# Shaping an antibody against NblA

NblA from Nostoc is a small protein involved in degrading phycobilisomes, the light-harvesting complexes of cyanobacteria. The site considered here is a helical surface with a mix of charged, polar and hydrophobic side chains. All structures and binding verdicts below are computed, and none has experimental support.

Target sequence: MNEYDYLRAFVMERFDSEVTTEVDPLHDQHKLLLLQKNYLEAARLETLRDRILQELYIKRARAEEIINWLSLDNQLRRECTT

Starting antibody Fv: VH: EVQLQQSGAELVRPGALVKLSCKASGFTFAIHSMHWVKQRPEQGLEWIGRIFPLTGNTIYDPKFQGKASITADTSSNTAYLQLSSLTSEDTAVYYCARVNQPSGGYGLDYWGQGTSVTVSS VL: DIQMTQSPASLSVSVGETVTITCRASENIRNELAWYQQKQGKSPQLLVYAASNLADGVPSRFSGSGSGTQYSLKINSLQSEDFGNYYCQHFIRSPTYTFGGGTKLEIK

Co-folded model of the target and the binder:
Amino acid sequence: MNEYDYLRAFVMERFDSEVTTEVDPLHDQHKLLLLQKNYLEAARLETLRDRILQELYIKRARAEEIINWLSLDNQLRRECTT
Amino acid sequence: EVQLQQSGAELVRPGALVKLSCKASGFTFAIHSMHWVKQRPEQGLEWIGRIFPLTGNTIYDPKFQGKASITADTSSNTAYLQLSSLTSEDTAVYYCARVNQPSGGYGLDYWGQGTSVTVSS
Amino acid sequence: DIQMTQSPASLSVSVGETVTITCRASENIRNELAWYQQKQGKSPQLLVYAASNLADGVPSRFSGSGSGTQYSLKINSLQSEDFGNYYCQHFIRSPTYTFGGGTKLEIK
């Protein structure tokens, strides 16, 4: 039980770290492009950022599903063998 | 029961440094991100930053970069907020709050009682 | 930074009425939005997380809804203890987990 809580916490911390390193710099670039009135490239960057965010959310959800399944499976095996 | 007990009120001079504390009990401190929030008199809530206590990893709002420093001590279950180079704009109530352990999203589900910091000229 | 625009800034209503408070994000926040209640002189309390999930112990007269950039908190059959300030907050990305400007809910 505590083992799976630590795993869930690491999944969330990894997600926050990945957003900081992969998404936040694109936000800064977007602001610069808007200041330069480069609206076409700003829109392209928005699309890229949204795709990266979606991929990170999918990765987080997939990891959470695996942890939940492992927690349930471990509990079922413990109950069946004892 | 989950509790976040914050340190007492501070009356300080401009240019000083203050370190606020937030002692946690009733949950596994190391794996809950701890957030700090500022509220100036008769104003709204302003997010300062957060720490993940197990790793010490911090994230700050750019407005507070260089002003705020967040730390945590897992042996004492205590998070800290240090504010430097204080000005009258830093006069506020400062809250600590923990993040829930969500399946499907984040929220700050438990808050400390707040610490009043008054910077007198 | 993602800007959160909350409306109305204040409301004056009677006990028993139904109100809706809105929060608009400058970007799609993918339902990563929380609502808080703060009564005068007290710490904020979580009402809703992930746009629509009621926090433990929150009365069912509160509900959250919305998607994309538009989100709402609805309070049915207001009670006297519901008056105070309400804030939204996004959790889509660091470092700017910013709050909305707040809505003051007052008794008429």
């Amino acid at each position: 039980m505590n083992e799976y809580d630590y795993l869930r916490a690491f999944v969330m911390e990894r997600f926050d770290s990945e957003v900081t390193t992969e998404v936040d710099p694109l936000h800064d670039q977007h602001k610069l492009l808007l200041l330069q009135k480069n609206y076409l490239e700003a829109a392209r960057l928005e699309t890229l950022r949204d795709r990266i965010l979606q991929e990170l959310y999918i990765k987080r959800a997939r990891a959470e599903e695996i942890i939940n399944w492992l927690s349930l499976d471990n509990q079922l095996r413990r109950e069946c063998t004892t | 029961e989950v509790q976040l007990q914050q340190s007492g009120a501070e009356l300080v001079r401009p240019g000083a440094l203050v370190k606020l504390s937030c002692k946690a009990s009733g949950f596994t401190f190391a794996i809950h991100s701890m957030h700090w929030v500022k509220q100036r008199p008769e104003q709204g809530l302003e997010w300062i930053g957060r720490i993940f206590p197990l790793t010490g990893n911090t994230i700050y709002d750019p407005k507070f970069q260089g002003k705020a420093s967040i730390t945590a001590d897992t042996s004492s279950n205590t998070a800290y907020l240090q504010l430097s180079s204080l000005t009258s704009e830093d006069t506020a109530v400062y809250y600590c709050a923990r993040v829930n352990q969500p399946s499907g999203g984040y929220g700050l589900d438990y808050w400390g009682q707040g610490t009043s910091v008054t910077v007198s000229s | 930074d993602i800007q959160m625009t909350q409306s109305p800034a204040s409301l004056s209503v009677s006990v028993g009425e139904t109100v809706t408070i809105t929060c608009r994000a400058s970007e799609n926040i993918r339902n990563e939005l929380a609502w808080y209640q703060q009564k005068q002189g007290k710490s904020p309390q979580l009402l809703v997380y992930a746009a629509s999930n009621l926090a433990d112990g929150v009365p069912s007269r509160f509900s959250g809804s919305g998607s994309g950039t538009q989100y709402s908190l609805k309070i049915n059959s207001l009670q006297s203890e519901d008056f105070g300030n309400y804030y939204c907050q996004h959790f889509i990305r660091s470092p700017t987990y910013t709050f909305g400007g707040g809505t003051k809910l007052e008794i008429k």

Numbering runs sequentially along each chain. Binder residues carry VH or VL, and all others belong to the target. Each variant is made from the running best and compared with it. We begin with the starting design, which has no reliable placement on NblA.

## The third CDR loops

The first variant combines VL p.Pro95Ala and VL p.Tyr97Lys in CDR-L3, where neither original residue has a dependable contact. If these edits are introduced, the predicted verdict for binding is impairment. The antibody remains unplaced, so contacts cannot explain why.

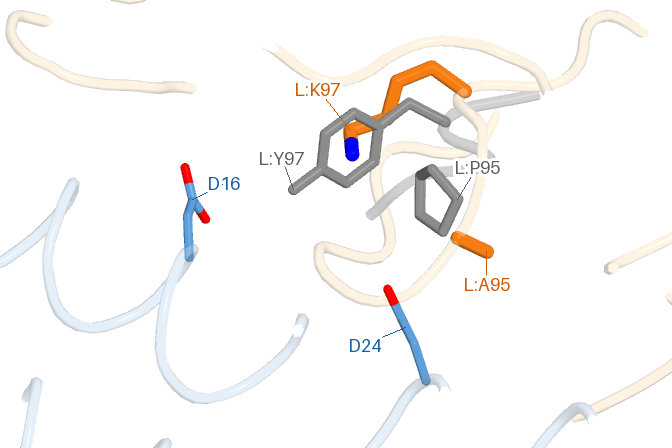
VL p.Pro95Ala and VL p.Tyr97Lys with Asp16 and Asp24, showing old side chains in gray, new ones in orange and target residues in blue. These views use one predicted model apiece and draw its polar contacts as dashes; some don't hold up in repeat predictions, and the text doesn't count them.

Next come VH p.Tyr106Trp in CDR-H3 and VL p.Arg93Ala in CDR-L3, again with no known contacts beforehand. This mutant should, by prediction, bind less avidly than the running best. No trustworthy complex emerges, and neither edit can be singled out.

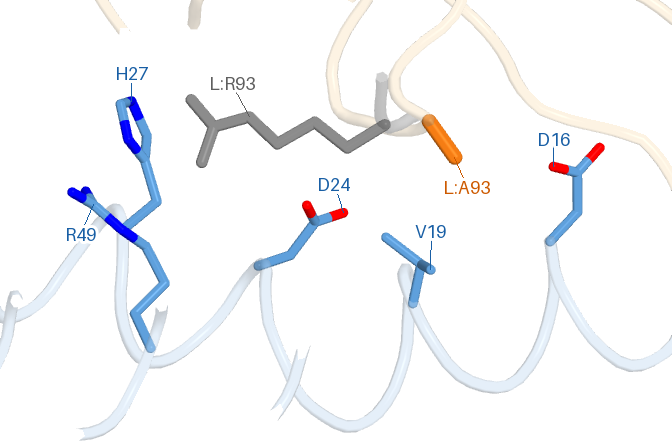
VL p.Arg93Ala with Asp16, Val19, Asp24, His27 and Arg49.

VH p.Gln101Met and VL p.Ile92Val alter the same two loops, also at residues without established partners. For this binder, the pair is predicted to help binding, and both edits are kept. The antibody now has a defined position, with VH Met101 against Ala9 and VL Val92 against Tyr57. Hydrophobic packing plausibly helps seat it, though the credit is shared.

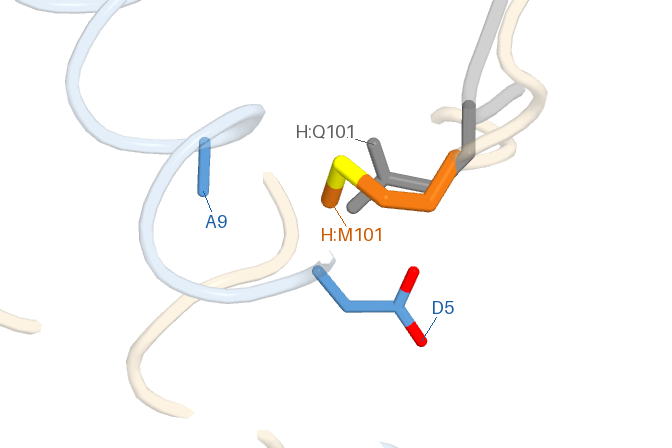
VH p.Gln101Met with Asp5 and Ala9.

## Around Tyr57, Glu13 and Tyr6

VL p.Arg30Tyr replaces a CDR-L1 arginine resting on Tyr57. With this edit, the expected verdict is essentially no change, and it is set aside. The tyrosine lies against Leu53 and Tyr57, while VL Arg93 gains contact with Thr20. The extra packing may merely compensate for giving up the arginine.

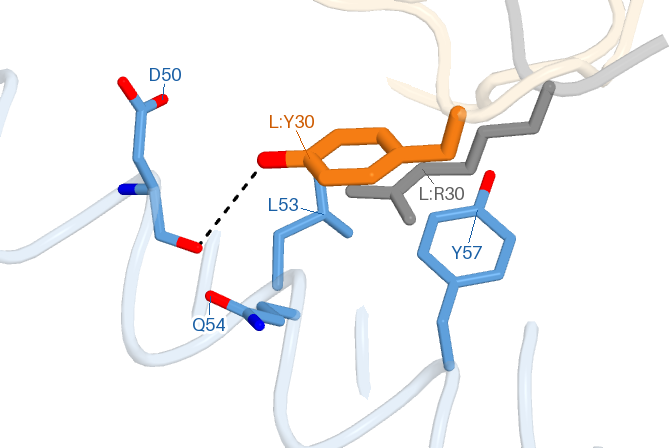
VL p.Arg30Tyr with Asp50, Leu53, Gln54 and Tyr57.

Now pair VH p.Phe52Tyr with VL p.Pro95Val. The CDR-H2 phenylalanine packs against Ala9 and Glu13, while the proline grazes Asp24. The mutant is expected to bind less avidly than the running best, and its placement becomes uncertain. The added hydroxyl may fit poorly, or CDR-L3 may need the proline's rigidity.

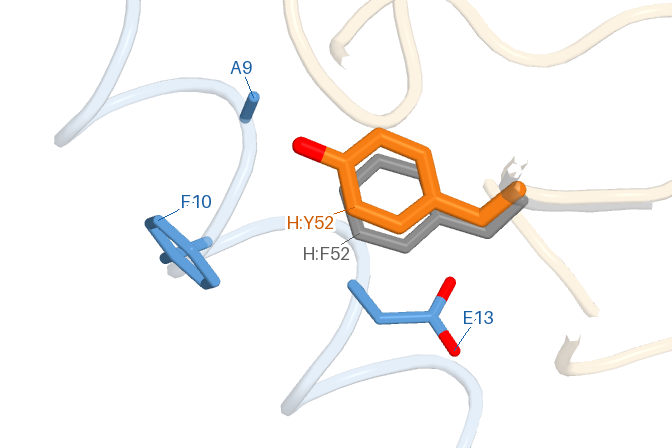
VH p.Phe52Tyr, overlaid on the earlier complex, with Ala9, Phe10 and Glu13.

VH p.Ala30Glu lengthens a CDR-H1 residue that has no persistent target contact. In the model this edit helps binding, and it joins the running best. The glutamate packs against Tyr6 and hydrogen-bonds to it, probably because it can span a gap that alanine cannot. VL Arg93 also picks up packing against Thr20.

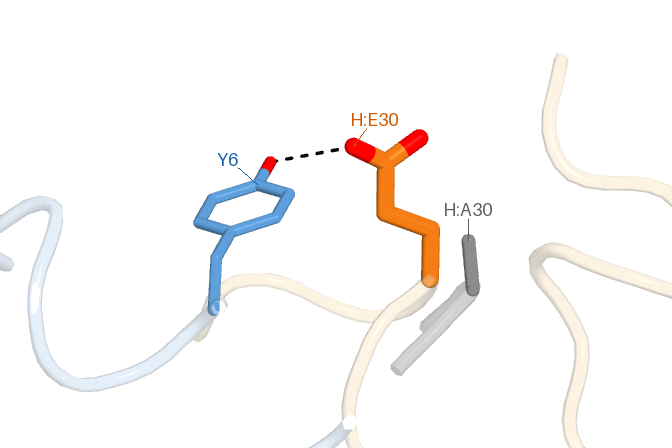
VH p.Ala30Glu with Tyr6.

In the same loop, VH p.Ser33Phe replaces a serine that just brushes Glu13. If it is introduced, the computed verdict is impairment. The antibody no longer settles reliably, suggesting too little room for a ring here.

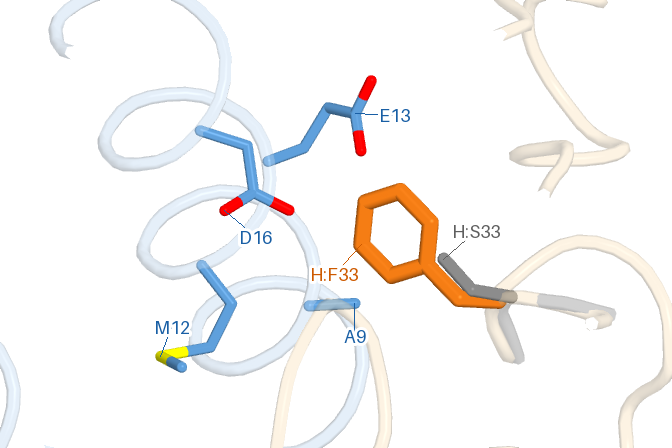
VH p.Ser33Phe, overlaid on the earlier complex, with Ala9, Met12, Glu13 and Asp16.

## The light-chain edge and the N-terminal helix

VL p.Ser94Asn changes a CDR-L3 serine that hydrogen-bonds to His27. This mutant is predicted to bind much as the running best does, and is not retained. The asparagine only skims His27, Arg49 and Leu53, while VL Arg30 gains packing against Gln54. The serine's hydrogen bond seems dispensable, or its loss is offset.

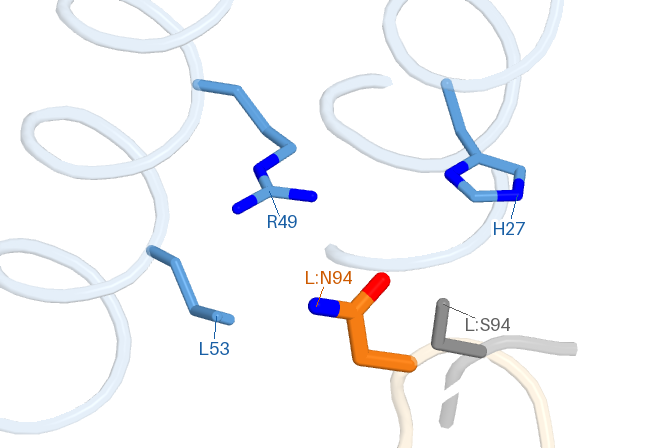
VL p.Ser94Asn with His27, Arg49 and Leu53.

VH p.Glu30Asp shortens the side chain that packs against and hydrogen-bonds to Tyr6. For this binder, the edit is computed to be roughly neutral, so glutamate stays. Aspartate makes only glancing contact with Tyr6, and VL Arg93 loses its packing against Thr20. This qualifies our earlier inference: since both acids serve, the hydrogen bond may not be the whole advantage over alanine.

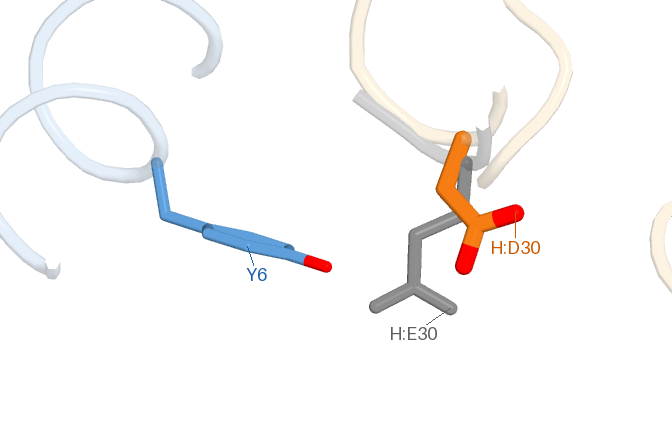
VH p.Glu30Asp with Tyr6.

VH p.Pro102Gln replaces a CDR-H3 proline in light contact with Arg8. The predicted verdict for binding is impairment. Glutamine finds no lasting partner and the antibody shifts, losing the salt bridge from VL Glu27 to Arg49 and the packing of VL Arg93 against Thr20. Those distant losses may account for the decline.

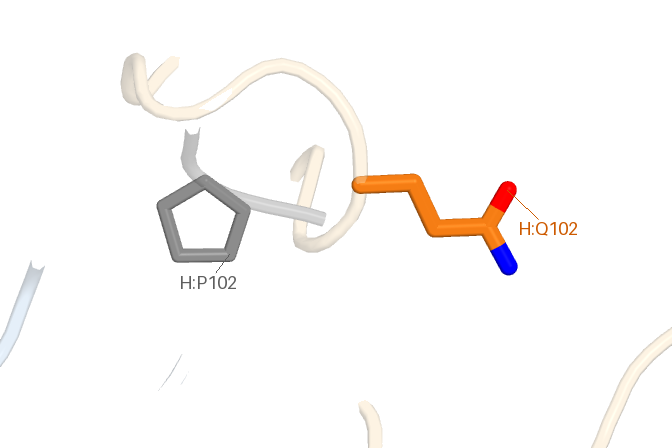
VH p.Pro102Gln, with the old binder overlaid on the new complex and no target residue near enough to draw.

## Around Asp16 and Arg8

VL p.Arg93Lys alters a residue that packs against Val19 and Thr20, hydrogen-bonds to Thr20 and forms a salt bridge with Asp24. The mutant is expected to bind about as well as the running best, so arginine remains. Lysine keeps both polar links and packs against Asp16 and Val19, while VL Asp1 gains a backbone hydrogen bond with His27. Either long, positive side chain apparently suits this acidic patch.

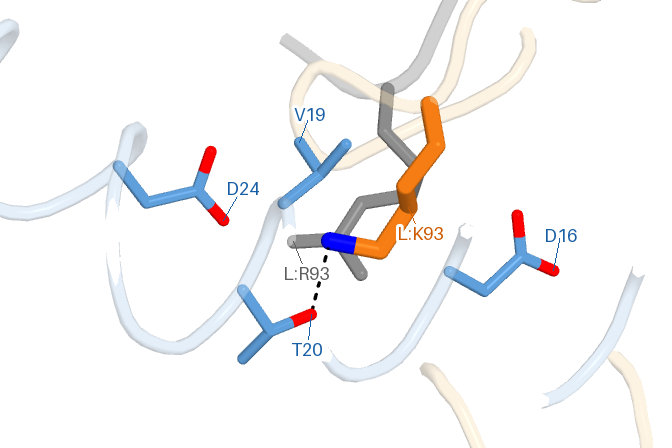
VL p.Arg93Lys with Asp16, Val19, Thr20 and Asp24.

VH p.Pro102Val revisits the proline that grazes Arg8. In the model this edit is binding-neutral, and it is left behind. Valine makes no consistent contact, and VH Met101 stops packing against Arg8. Proline itself thus seems unnecessary, with a compact replacement perhaps easier to accommodate than glutamine.

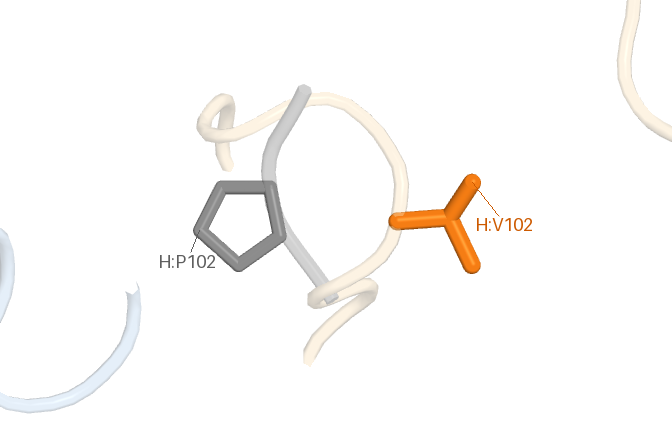
VH p.Pro102Val, with the old binder overlaid on the new complex and no target residue near enough to draw.

VH p.Asn57Arg replaces a CDR-H2 asparagine that scarcely reaches Glu13. If it is introduced, the predicted verdict is improvement, and we carry it forward. Arginine forms a salt bridge with Glu13, lies along Asp16 and Ser17, and hydrogen-bonds to Thr20. Its length and positive charge likely complement this acidic helix face.

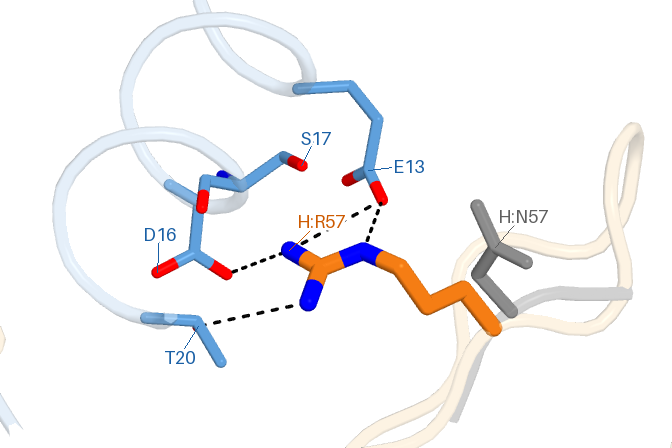
VH p.Asn57Arg with Glu13, Asp16, Ser17 and Thr20.

## Across both chains

We now combine VH p.Pro102Asn with VL p.Arg30Tyr. The proline lightly touches Arg8 and Glu64, and the arginine rests on Tyr57. This mutant is predicted to bind far more avidly than the running best, and takes its place.

VH Asn102 hydrogen-bonds to the Asp5 backbone and packs against Asp5 and Arg8. VL Tyr30 hydrogen-bonds to Asp50 and packs against Leu53 and Tyr57. VH Leu54 also gains contact with Tyr6, and VH Met101 with Ala9 and Met12, suggesting a closer overall fit. The tyrosine alone was neutral in an earlier background, but the asparagine is never tested alone, so the gain belongs to the pair.

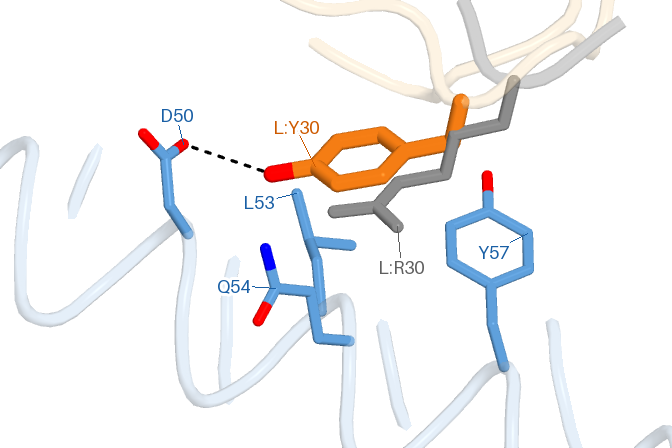
VL p.Arg30Tyr with Asp50, Leu53, Gln54 and Tyr57.

VH p.Phe52Asn and VL p.Tyr30Pro remove two rings, the first lying against Ala9 and Glu13, the second engaging Asp50, Leu53 and Tyr57. For this binder, the pair is predicted to hinder binding severely, and is discarded. The antibody sits differently: VH Asn52 hydrogen-bonds to Glu46 and the Ala43 backbone, while VL Pro30 has no stable partner. Losing both packing surfaces probably undermines the original arrangement, though their shares cannot be separated.

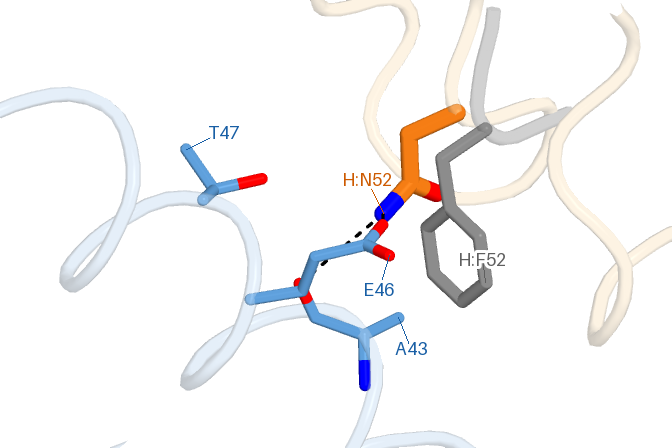
VH p.Phe52Asn, with the old binder overlaid on the new complex, beside Ala43, Glu46 and Thr47.

## What NblA wants from a binder

The best design carries VH p.Ala30Glu, p.Asn57Arg, p.Gln101Met and p.Pro102Asn, plus VL p.Arg30Tyr and p.Ile92Val. Its interface is confidently modelled, and its predicted binding far exceeds that of the start.

Final design: VH: EVQLQQSGAELVRPGALVKLSCKASGFTFEIHSMHWVKQRPEQGLEWIGRIFPLTGRTIYDPKFQGKASITADTSSNTAYLQLSSLTSEDTAVYYCARVNMNSGGYGLDYWGQGTSVTVSS VL: DIQMTQSPASLSVSVGETVTITCRASENIYNELAWYQQKQGKSPQLLVYAASNLADGVPSRFSGSGSGTQYSLKINSLQSEDFGNYYCQHFVRSPTYTFGGGTKLEIK

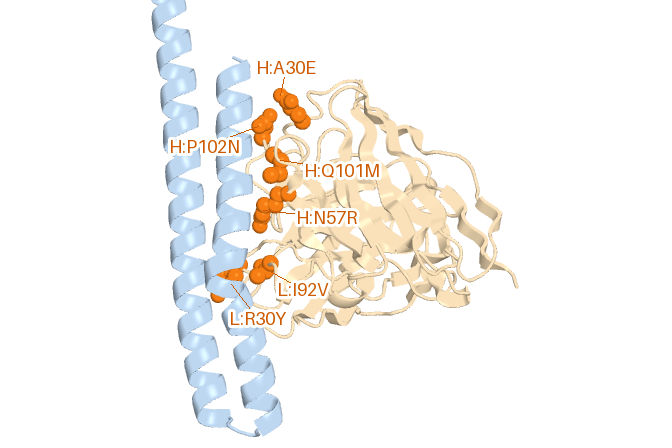
The final complex, with the target pale blue, the binder pale orange and side chains that differ from the start as orange spheres.

The predictions favor long, positive side chains facing Glu13, Asp16 and Asp24: arginine at VH 50 and VH 57, and arginine or lysine at VL 93. Acidic VL Glu27 and VL Glu32 answer Arg49 and Arg60.

They also favor hydrophobic cover over Tyr6, Ala9, Phe10, Met12 and Phe15, supplied by VH Ile31, VH Phe52, VH Leu54, VH Met101 and VH Tyr106. An acid suits VH 30 beside Tyr6. VH Asn102 against Asp5 and VL Tyr30 against Asp50, Leu53 and Tyr57 are favored together.

The models argue against phenylalanine at VH 33 and glutamine at VH 102. Replacing VH Phe52, VH Tyr106, VL Pro95 or VL Tyr97, putting proline at VL 30, or removing the charge at VL 93 also looks risky, although that evidence comes only from paired edits.